# Fitting an antibody to the helices of a YlbF family regulator

The target, a YlbF family regulator from a Bacillota bacterium: MSVKEKAKDLALSIKESEEFRNLKSAEARLSLDPGAQDLLLELKQKQHRILLAQQTGQQIQEAEIKAIEQLQTQLKLNTTLQALQKAQGELEKLMQEVNETIARELAQ

The starting binder, an antibody Fv: VH: QVQLQESGPGLVKPSETLSLTCSISGVSISYSNSSWIRQSPGKGLEWIGYIHGGGNANYNPSLKSRLTISVDTSKNQFSLKITSVTAADTAVYYCASDRFFLLNVLAYWGQGTPVTVSS VL: EIVLTQSPATLSVSPGGRASLSCRASQSVYFFLSWYQQKPGQAPRLVIYGSSELQTDISPRFSGSRSGTDFNLTISRMQSGDFAVYFCQQLFKLPYTFGQGTKLEIK

Predicted structure:
Amino acid sequence: MSVKEKAKDLALSIKESEEFRNLKSAEARLSLDPGAQDLLLELKQKQHRILLAQQTGQQIQEAEIKAIEQLQTQLKLNTTLQALQKAQGELEKLMQEVNETIARELAQ
Amino acid sequence: QVQLQESGPGLVKPSETLSLTCSISGVSISYSNSSWIRQSPGKGLEWIGYIHGGGNANYNPSLKSRLTISVDTSKNQFSLKITSVTAADTAVYYCASDRFFLLNVLAYWGQGTPVTVSS
Amino acid sequence: EIVLTQSPATLSVSPGGRASLSCRASQSVYFFLSWYQQKPGQAPRLVIYGSSELQTDISPRFSGSRSGTDFNLTISRMQSGDFAVYFCQQLFKLPYTFGQGTKLEIK
């Protein structure tokens, strides 16, 4: 089996991992959670308004900055987004372990 | 795990177009802002621009007239083109991506690809 | 464009010691400031975002703070892996500029 074919098998094994399945499950959960989606949309809209205000020379109100801070706090506490962040971090750890294993074997 | 990898020619002639592609794995580009940054000894780290998966891009004004950043969501890739390059465009080019609720925070970086502009 | 001035340019610290790195913005960027670590031959790595929030998998020996337009990165109990160049970046106003870096080296 070629190196390319072995790499394809590794990718299939990663797709079967709990980490990968948790990420896909968390992404699906977000797609079904309008509350979490609304928070993300609101954050995007507020950031866009700040960028637009800067381009047009308008002042940015302290209340608007505070609202962004409060939104980011709400997003950090949102359980759907917490699950997604956790799943992304766990998959990142798995990929790091895979890369380290390959590097260790090559150095022997 | 989110991985980014830059690709493209390492040598570009003056006045020609620098063209790079960044491939992303482990996250859908549709949910993130994807950025280009370059680093040179003379100018340090310089933010070039970003693109959202929906195609909306924002550029460094100093480079805007020569820049195009594009996204191909079907390939989970985004690209950089800089036209009319000079020696001042010689740098290591990085692609980077945010975590989708931390807009434009460069949480994930590629390894970087050196590009030299020389005759 | 917002200029970020980092100081000192080079900081020498003994292993086990404490480092404090400064980043001053030329105008308010509120809390929209990130810190990155870069080791030779590597890409930058996110350490702190939002002025004081610790990135996932970064040691709590790292902390960030803000006073107005002055930002600090503090590293306690310096380990060999902490000696690197550190950059700040503001994410408030386009272009999202970086500081010129502080090199943290073994005393």

The site was a mostly helical surface, with leucines and isoleucines set among polar side chains. In the starting model, CDR-H3 placed VH F100, F101 and L103 against a patch that included target L40, L43, L75 and L81. CDR-L1 gathered aromatic rings around target I65, CDR-L3 covered target I50, L51 and Q54, and VL E53 formed a salt bridge with target K76.

Every structure and binding outcome here came from prediction, and none was measured. Binder residues are marked VH or VL and numbered sequentially along each chain, not by an antibody numbering scheme. Each variant was built on the best design so far, the current lead, and compared with it.

## CDR-H1 and CDR-L3

The first variant changed N to Q at position 33 of VH, and its computed binding was weaker than that of the starting design. VH N33 had no stable contact with the target, and with glutamine the binder could not be placed reliably. Glutamine carries the same amide one carbon farther out, which may have disturbed CDR-H1, but the contacts offered no explanation.

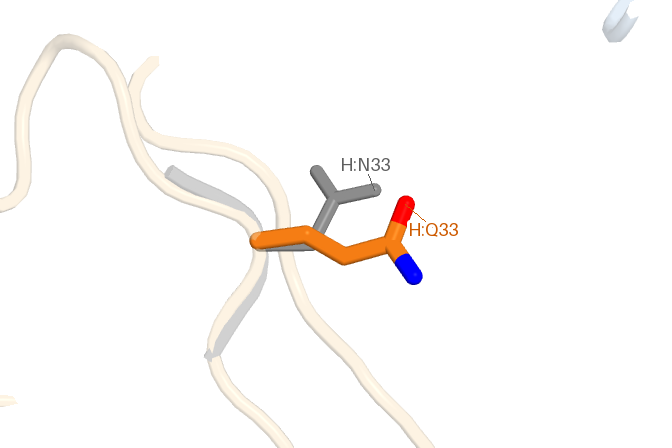
N to Q at VH position 33, overlaid on the earlier pose, with the old side chain gray and the new one orange; target residues, blue in other close-ups, were too distant to draw. Only one of the repeated predictions is pictured each time, with dashes for its possible hydrogen bonds; the text follows the consensus of the predictions, so the two can differ.

With S to I at position 28 of VH and K to Y at position 93 of VL, the binder was predicted to outbind the starting design. The serine had made no lasting contact, whereas VH I28 rested against target E27 and L84, plausibly because its larger, nonpolar side chain could reach them. VL Y93 lay against target Q54 as the lysine had. Elsewhere, VH Y31 met target L40, VH H52 met target K44, and VH N104 gained a hydrogen bond to target Q47. Neither substitution could take sole credit, and both entered the current lead.

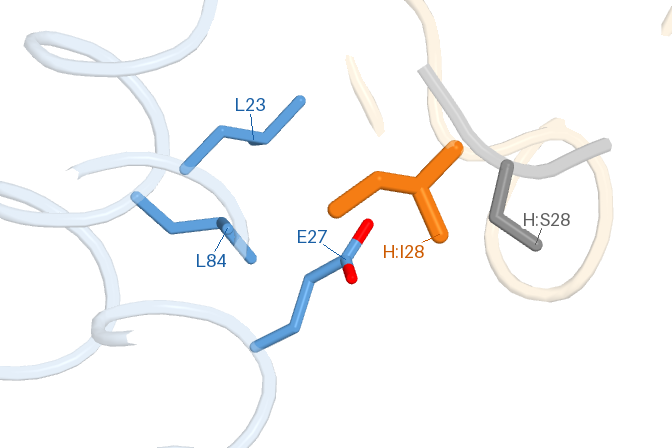
S to I at VH position 28 with target L23, E27 and L84, the old binder overlaid on the new pose.

## Around target L51 and Q47

Under L to A at position 94 of VL, modelled affinity fell sharply. VL L94 had sat against target L51, and the alanine variant had no dependable binding geometry. Two leucines can shield each other from water, and alanine's lone methyl group was probably too short to do the same.

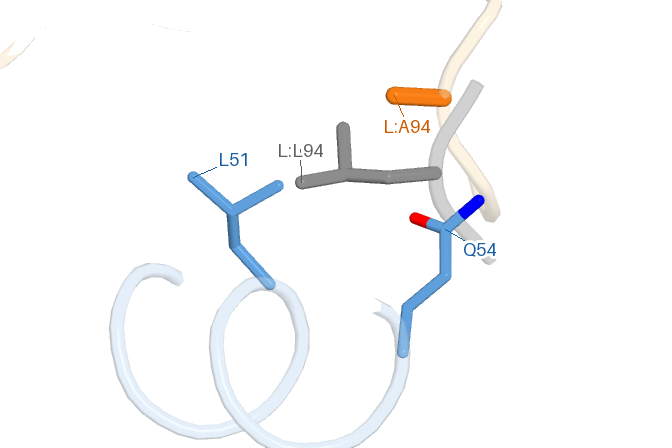
L to A at VL position 94, beside target L51 and Q54.

Changing N to D at position 58 of VH was a probable impairment, according to the prediction. Either side chain only grazed target L51, but other contacts disappeared: VH Y31 with target L40, VH N104 with target Q47, and VL Y30 with target E62. Aspartate is nearly the same shape as asparagine, so its negative charge may have acted indirectly from this spot in CDR-H2.

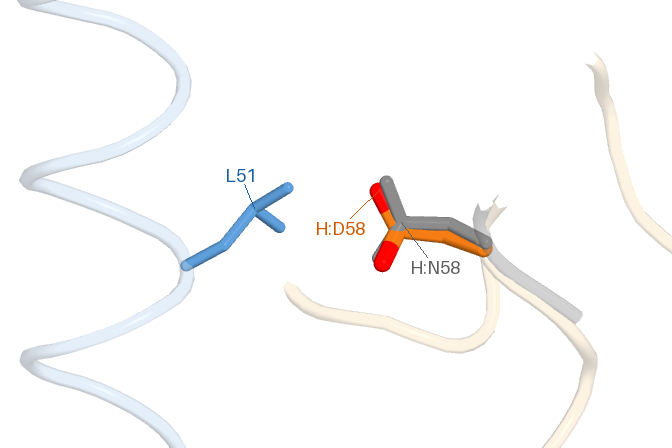
N to D at VH position 58, near target L51.

Substituting Y to S at position 96 of VL was expected to make a far looser binder than the current lead. The tyrosine had only brushed target Q47 and L51, yet without it no convincing complex emerged. This part of CDR-L3 often lies where VH and VL meet, so the ring may have supported the loops that did the binding.

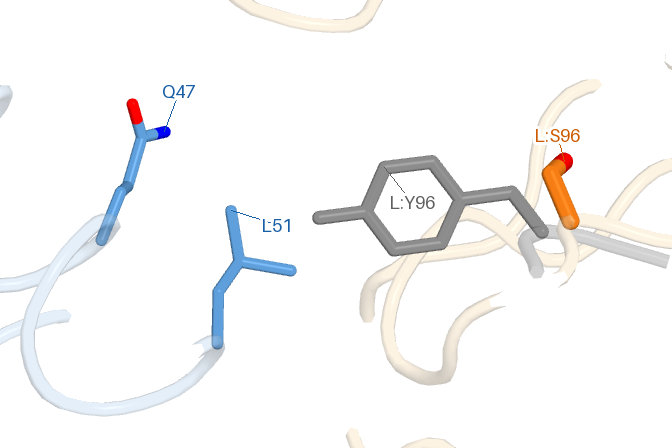
Y to S at VL position 96, with target Q47 and L51.

For L to P at position 103 of VH, computed binding was essentially unaltered. Proline kept the leucine's packing against target L43 and Q47, although neighbouring VH N104 lost its hydrogen bond to target Q47. A compact nonpolar ring apparently served this part of CDR-H3 about as well. The current lead kept its leucine.

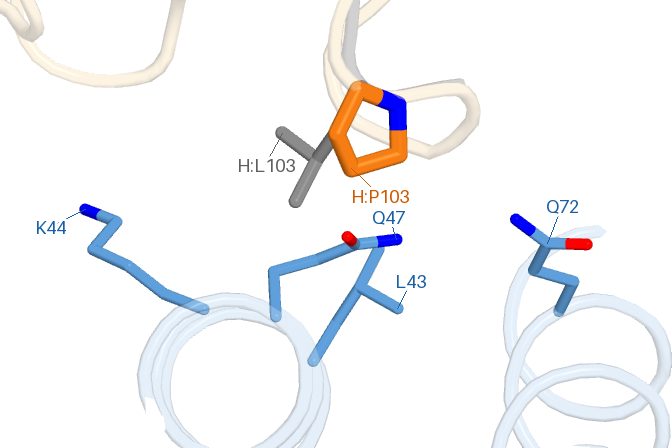
L to P at VH position 103, among target L43, K44, Q47 and Q72.

With V to F at position 27 of VH and L to D at position 94 of VL, the binder was predicted to fall far short of the current lead. VH V27 had been at the fringe, near target Q88, while VL L94 had covered target L51. The variant could not be positioned with confidence. A carboxylate is a poor partner for leucine, which fitted the earlier alanine result, but the bulky new ring in CDR-H1 may also have contributed.

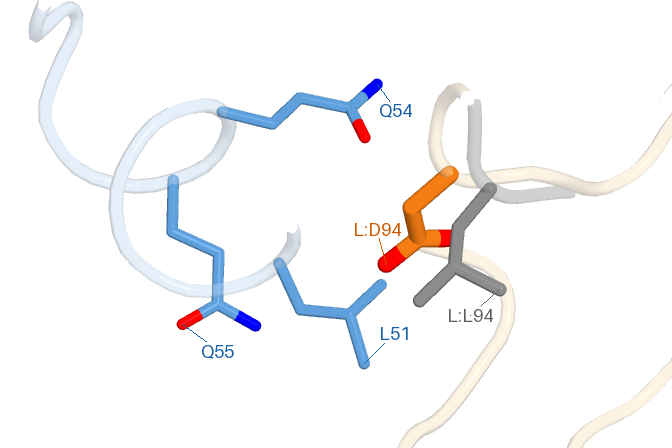
L to D at VL position 94, facing target L51, Q54 and Q55.

## Facing target L40 and K44

Under F to V at position 100 of VH and Y to K at position 93 of VL, predicted affinity rose. VH F100 had touched target L40, L81 and L84, and the valine retained only L40. VL K93, the original residue, still lay against target Q54. VH N104 also lost its hydrogen bond to target Q47, and VL F92 left target I65, so added contact did not account for the gain. Perhaps the smaller valine let CDR-H3 settle more comfortably, though its effect was not isolated. Both substitutions were carried forward.

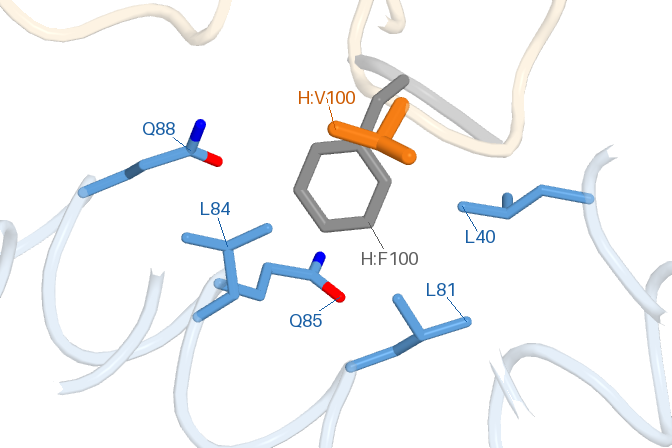
F to V at VH position 100, with target L40, L81, L84, Q85 and Q88.

Changing H to Y at position 52 of VH was modelled as a probable wash. Either ring leaned on target K44, whose long hydrocarbon stem suits a flat neighbour. VH N104 regained its hydrogen bond to target Q47, while VL F92 lost contact with target I50. The histidine stayed.

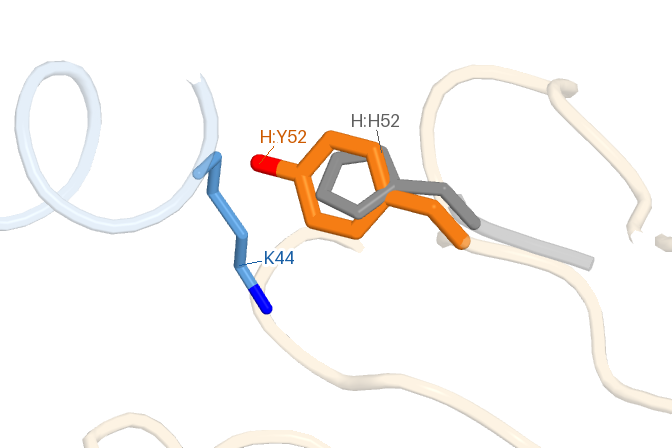
H to Y at VH position 52, next to target K44.

## The VL aromatics

Substituting N to K at position 33 of VH and F to L at position 31 of VL gave a much looser binder in the prediction. VH N33 had skimmed target Q47, and the lysine found no consistent partner. VL L31 kept the phenylalanine's contacts with target I65 and E69 and added I68, but the whole binder shifted. VH F101 traded target L75 for L40, VL F32 traded target I65 for I50, and VH Y31 left target L30. Either the new charge or the missing ring could have caused this rearrangement.

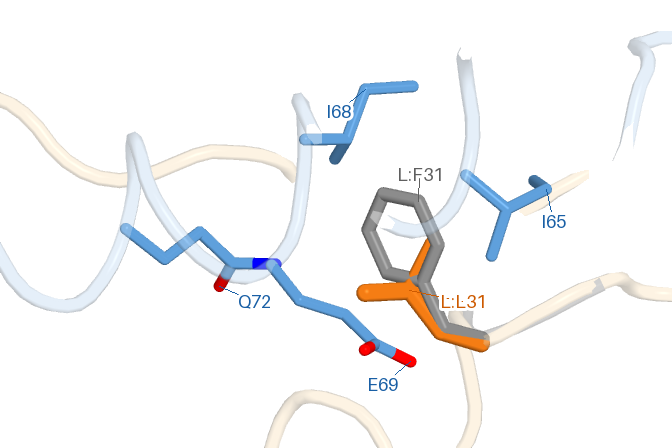
F to L at VL position 31 with target I65, I68, E69 and Q72, the old binder overlaid on the new pose.

For N to R at position 56 of VH together with F to Y at position 32 of VL, computed binding was weaker. VH position 56 did not engage the target before or after. VL F32 had packed against target I65 and I68, whereas the tyrosine made only glancing contact with these and target Q47. A hydroxyl group may have been unwelcome beside the isoleucines, although an effect of the arginine could not be excluded.

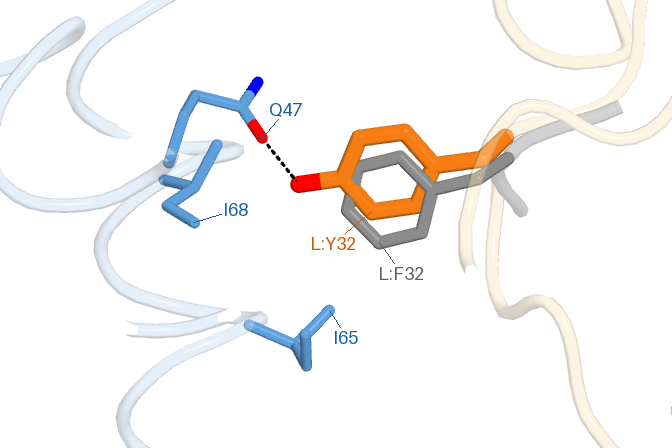
F to Y at VL position 32, near target Q47, I65 and I68.

With L to S at position 103 of VH and F to M at position 92 of VL, the binder was expected to underperform the current lead by a wide margin. VH L103 had lain across target L43, K44 and Q47. VL F92 had covered target I50 and I60 while its backbone hydrogen-bonded to target Q54. No reliable placement was found for the variant. Small, polar serine and flexible methionine may each have loosened a hydrophobic patch, but their effects could not be separated.

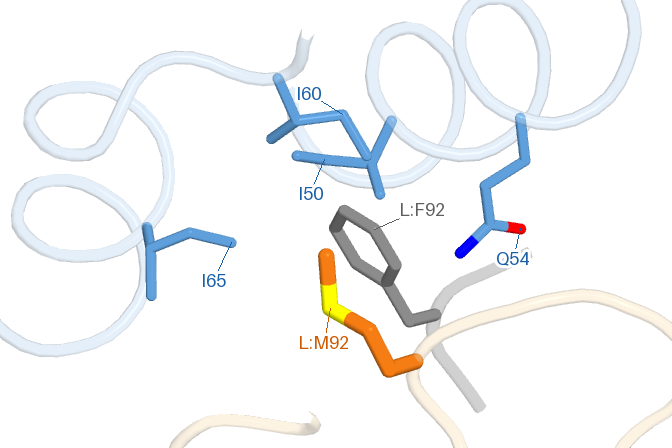
F to M at VL position 92, with target I50, Q54, I60 and I65.

## CDR-H3 and the surrounding loops

Under I to S at position 28 and F to W at position 101, both in VH, modelled affinity hardly moved. The serine gave up the isoleucine's packing on target E27 and L84, keeping just a faint touch on E27. VH W101 preserved contact with target L75 and Q85, exchanged target K76 for L81, and added a backbone hydrogen bond to target Q72. A loss and a gain may have cancelled, or neither may have mattered much. The current lead was unchanged.

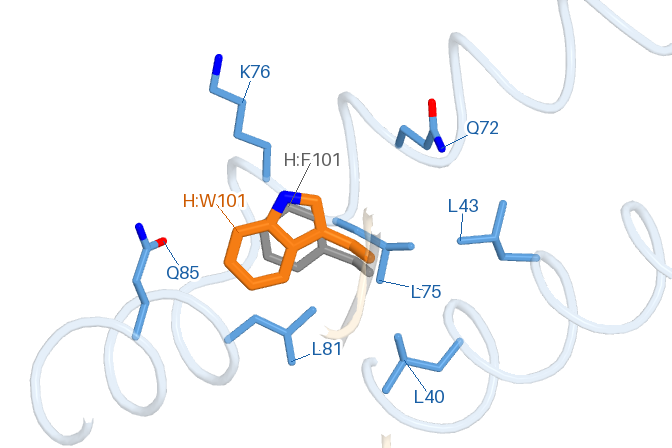
F to W at VH position 101, among target residues including Q72, L75, K76, L81 and Q85.

Changing R to N at position 99 of VH was computed to be a probable improvement, and this variant became the current lead. The arginine had pressed against target Q85, which the asparagine scarcely reached. Meanwhile, VH L103 gained a backbone hydrogen bond to target Q47, and VL F31 picked up target I68. Removing a long, charged side chain may have let the nearby loops seat better.

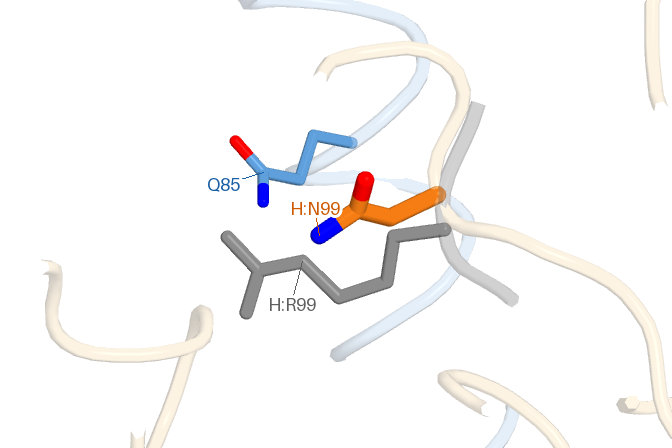
R to N at VH position 99, beside target Q85.

Substituting H to Y at position 52 of VH and L to A at position 94 of VL was predicted to make a looser binder. VH Y52 kept target K44 and added H48, but VL A94 lost hold of target L51. VH L103 also slipped off target L43, while VL R45 gained a hydrogen bond to target Q96. On earlier leads, the tyrosine alone had been neutral and the alanine alone very damaging, so the alanine was the likelier cause.

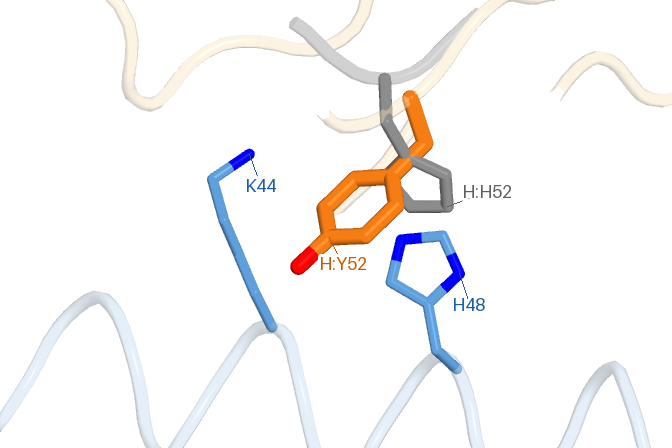
H to Y at VH position 52, with target K44 and H48.

For F to L at position 101 and N to L at position 104, both in VH, computed binding was far weaker. In the current lead, VH F101 contacted target L75, K76, L81 and Q85 and made a backbone hydrogen bond to target Q72. Of these, VH L101 kept only L81 and Q85, and VH position 104 had no stable partner in either form. The binder moved: VH I28 left target E27 and VH Y31 left target L30 and L40, while new contacts formed at target L51, I65 and I68. Losing the ring may have unseated CDR-H3, with VH L104 possibly altering the loop's shape.

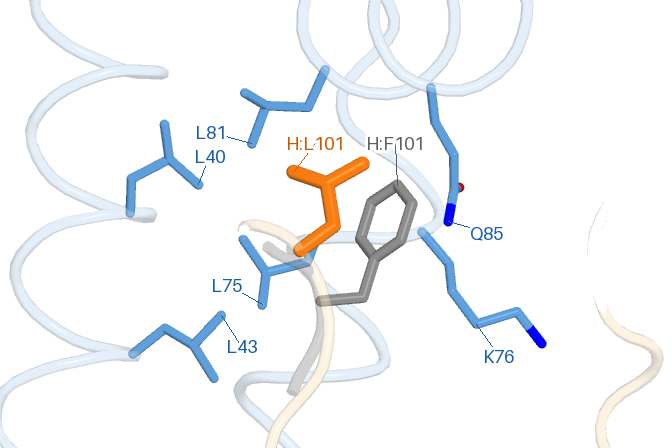
F to L at VH position 101, with target L40, L43, L75, K76, L81 and Q85.

With F to L at position 101 of VH and E to D at position 53 of VL, the binder was predicted to trail the current lead. Here VH L101 held target L75, L81 and Q85, but again lost target K76 and the hydrogen bond to target Q72. The shorter VL D53 preserved the salt bridge to target K76. VH L102 gained target Q72, while VH Y31 lost target L40 and VH L103 lost its hydrogen bond to target Q47. Both variants carrying VH L101 suggested that this patch preferred a broad aromatic ring, though neither tested the leucine alone.

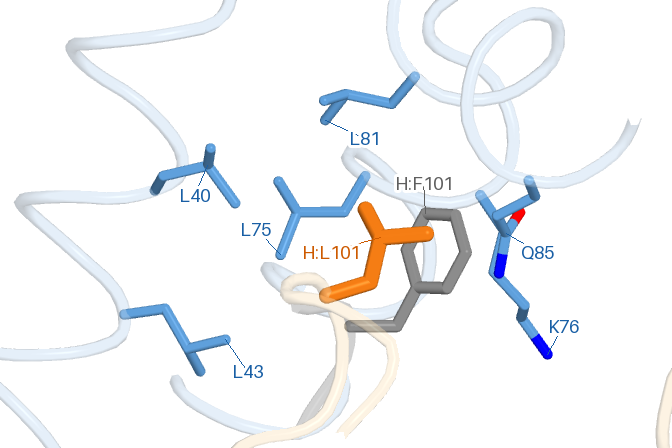
F to L at VH position 101, amid target residues including L75, K76, L81 and Q85.

## The whole interface

The best design overall: VH: QVQLQESGPGLVKPSETLSLTCSISGVIISYSNSSWIRQSPGKGLEWIGYIHGGGNANYNPSLKSRLTISVDTSKNQFSLKITSVTAADTAVYYCASDNVFLLNVLAYWGQGTPVTVSS VL: EIVLTQSPATLSVSPGGRASLSCRASQSVYFFLSWYQQKPGQAPRLVIYGSSELQTDISPRFSGSRSGTDFNLTISRMQSGDFAVYFCQQLFKLPYTFGQGTKLEIK

It differed from the start only in VH: S to I at position 28, R to N at position 99 and F to V at position 100. It was predicted to bind far better than the starting design, with moderate confidence in the modelled interface.

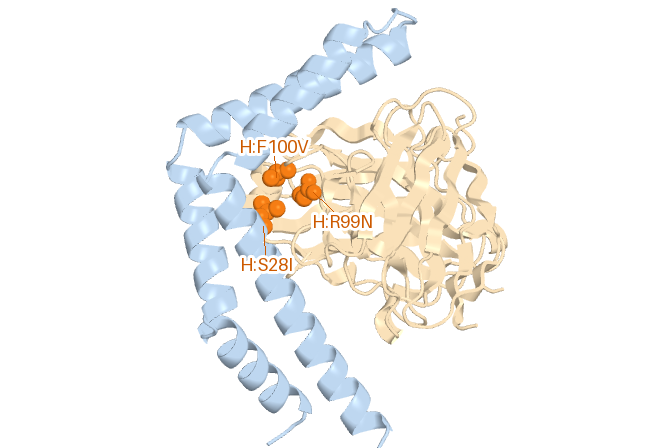
The final complex, with the target pale blue, the binder pale orange and the side chains that differ from the start shown as orange spheres.

The predictions favored nonpolar cover across the target's helices. In CDR-H3, that meant an aromatic ring at VH 101 against target L75 and L81, and leucine or proline at VH 103 against target L43 and Q47. Beside them, asparagine was preferred to arginine at VH 99. Valine at VH 100 and isoleucine at VH 28 belonged to improved designs, but neither was tested alone.

In VL, the predictions favored leucine at 94 for target L51, tyrosine at 96, and, on evidence from paired substitutions, phenylalanines at 31, 32 and 92 over the target's isoleucines. An acidic residue at VL 53 paired with target K76. They argued against small or charged residues at VL 94, serine at VL 96, leucine at VH 101, and added polarity on the hydrophobic patches. They also favored keeping VH N33 and N58, even though these residues made little contact with the target.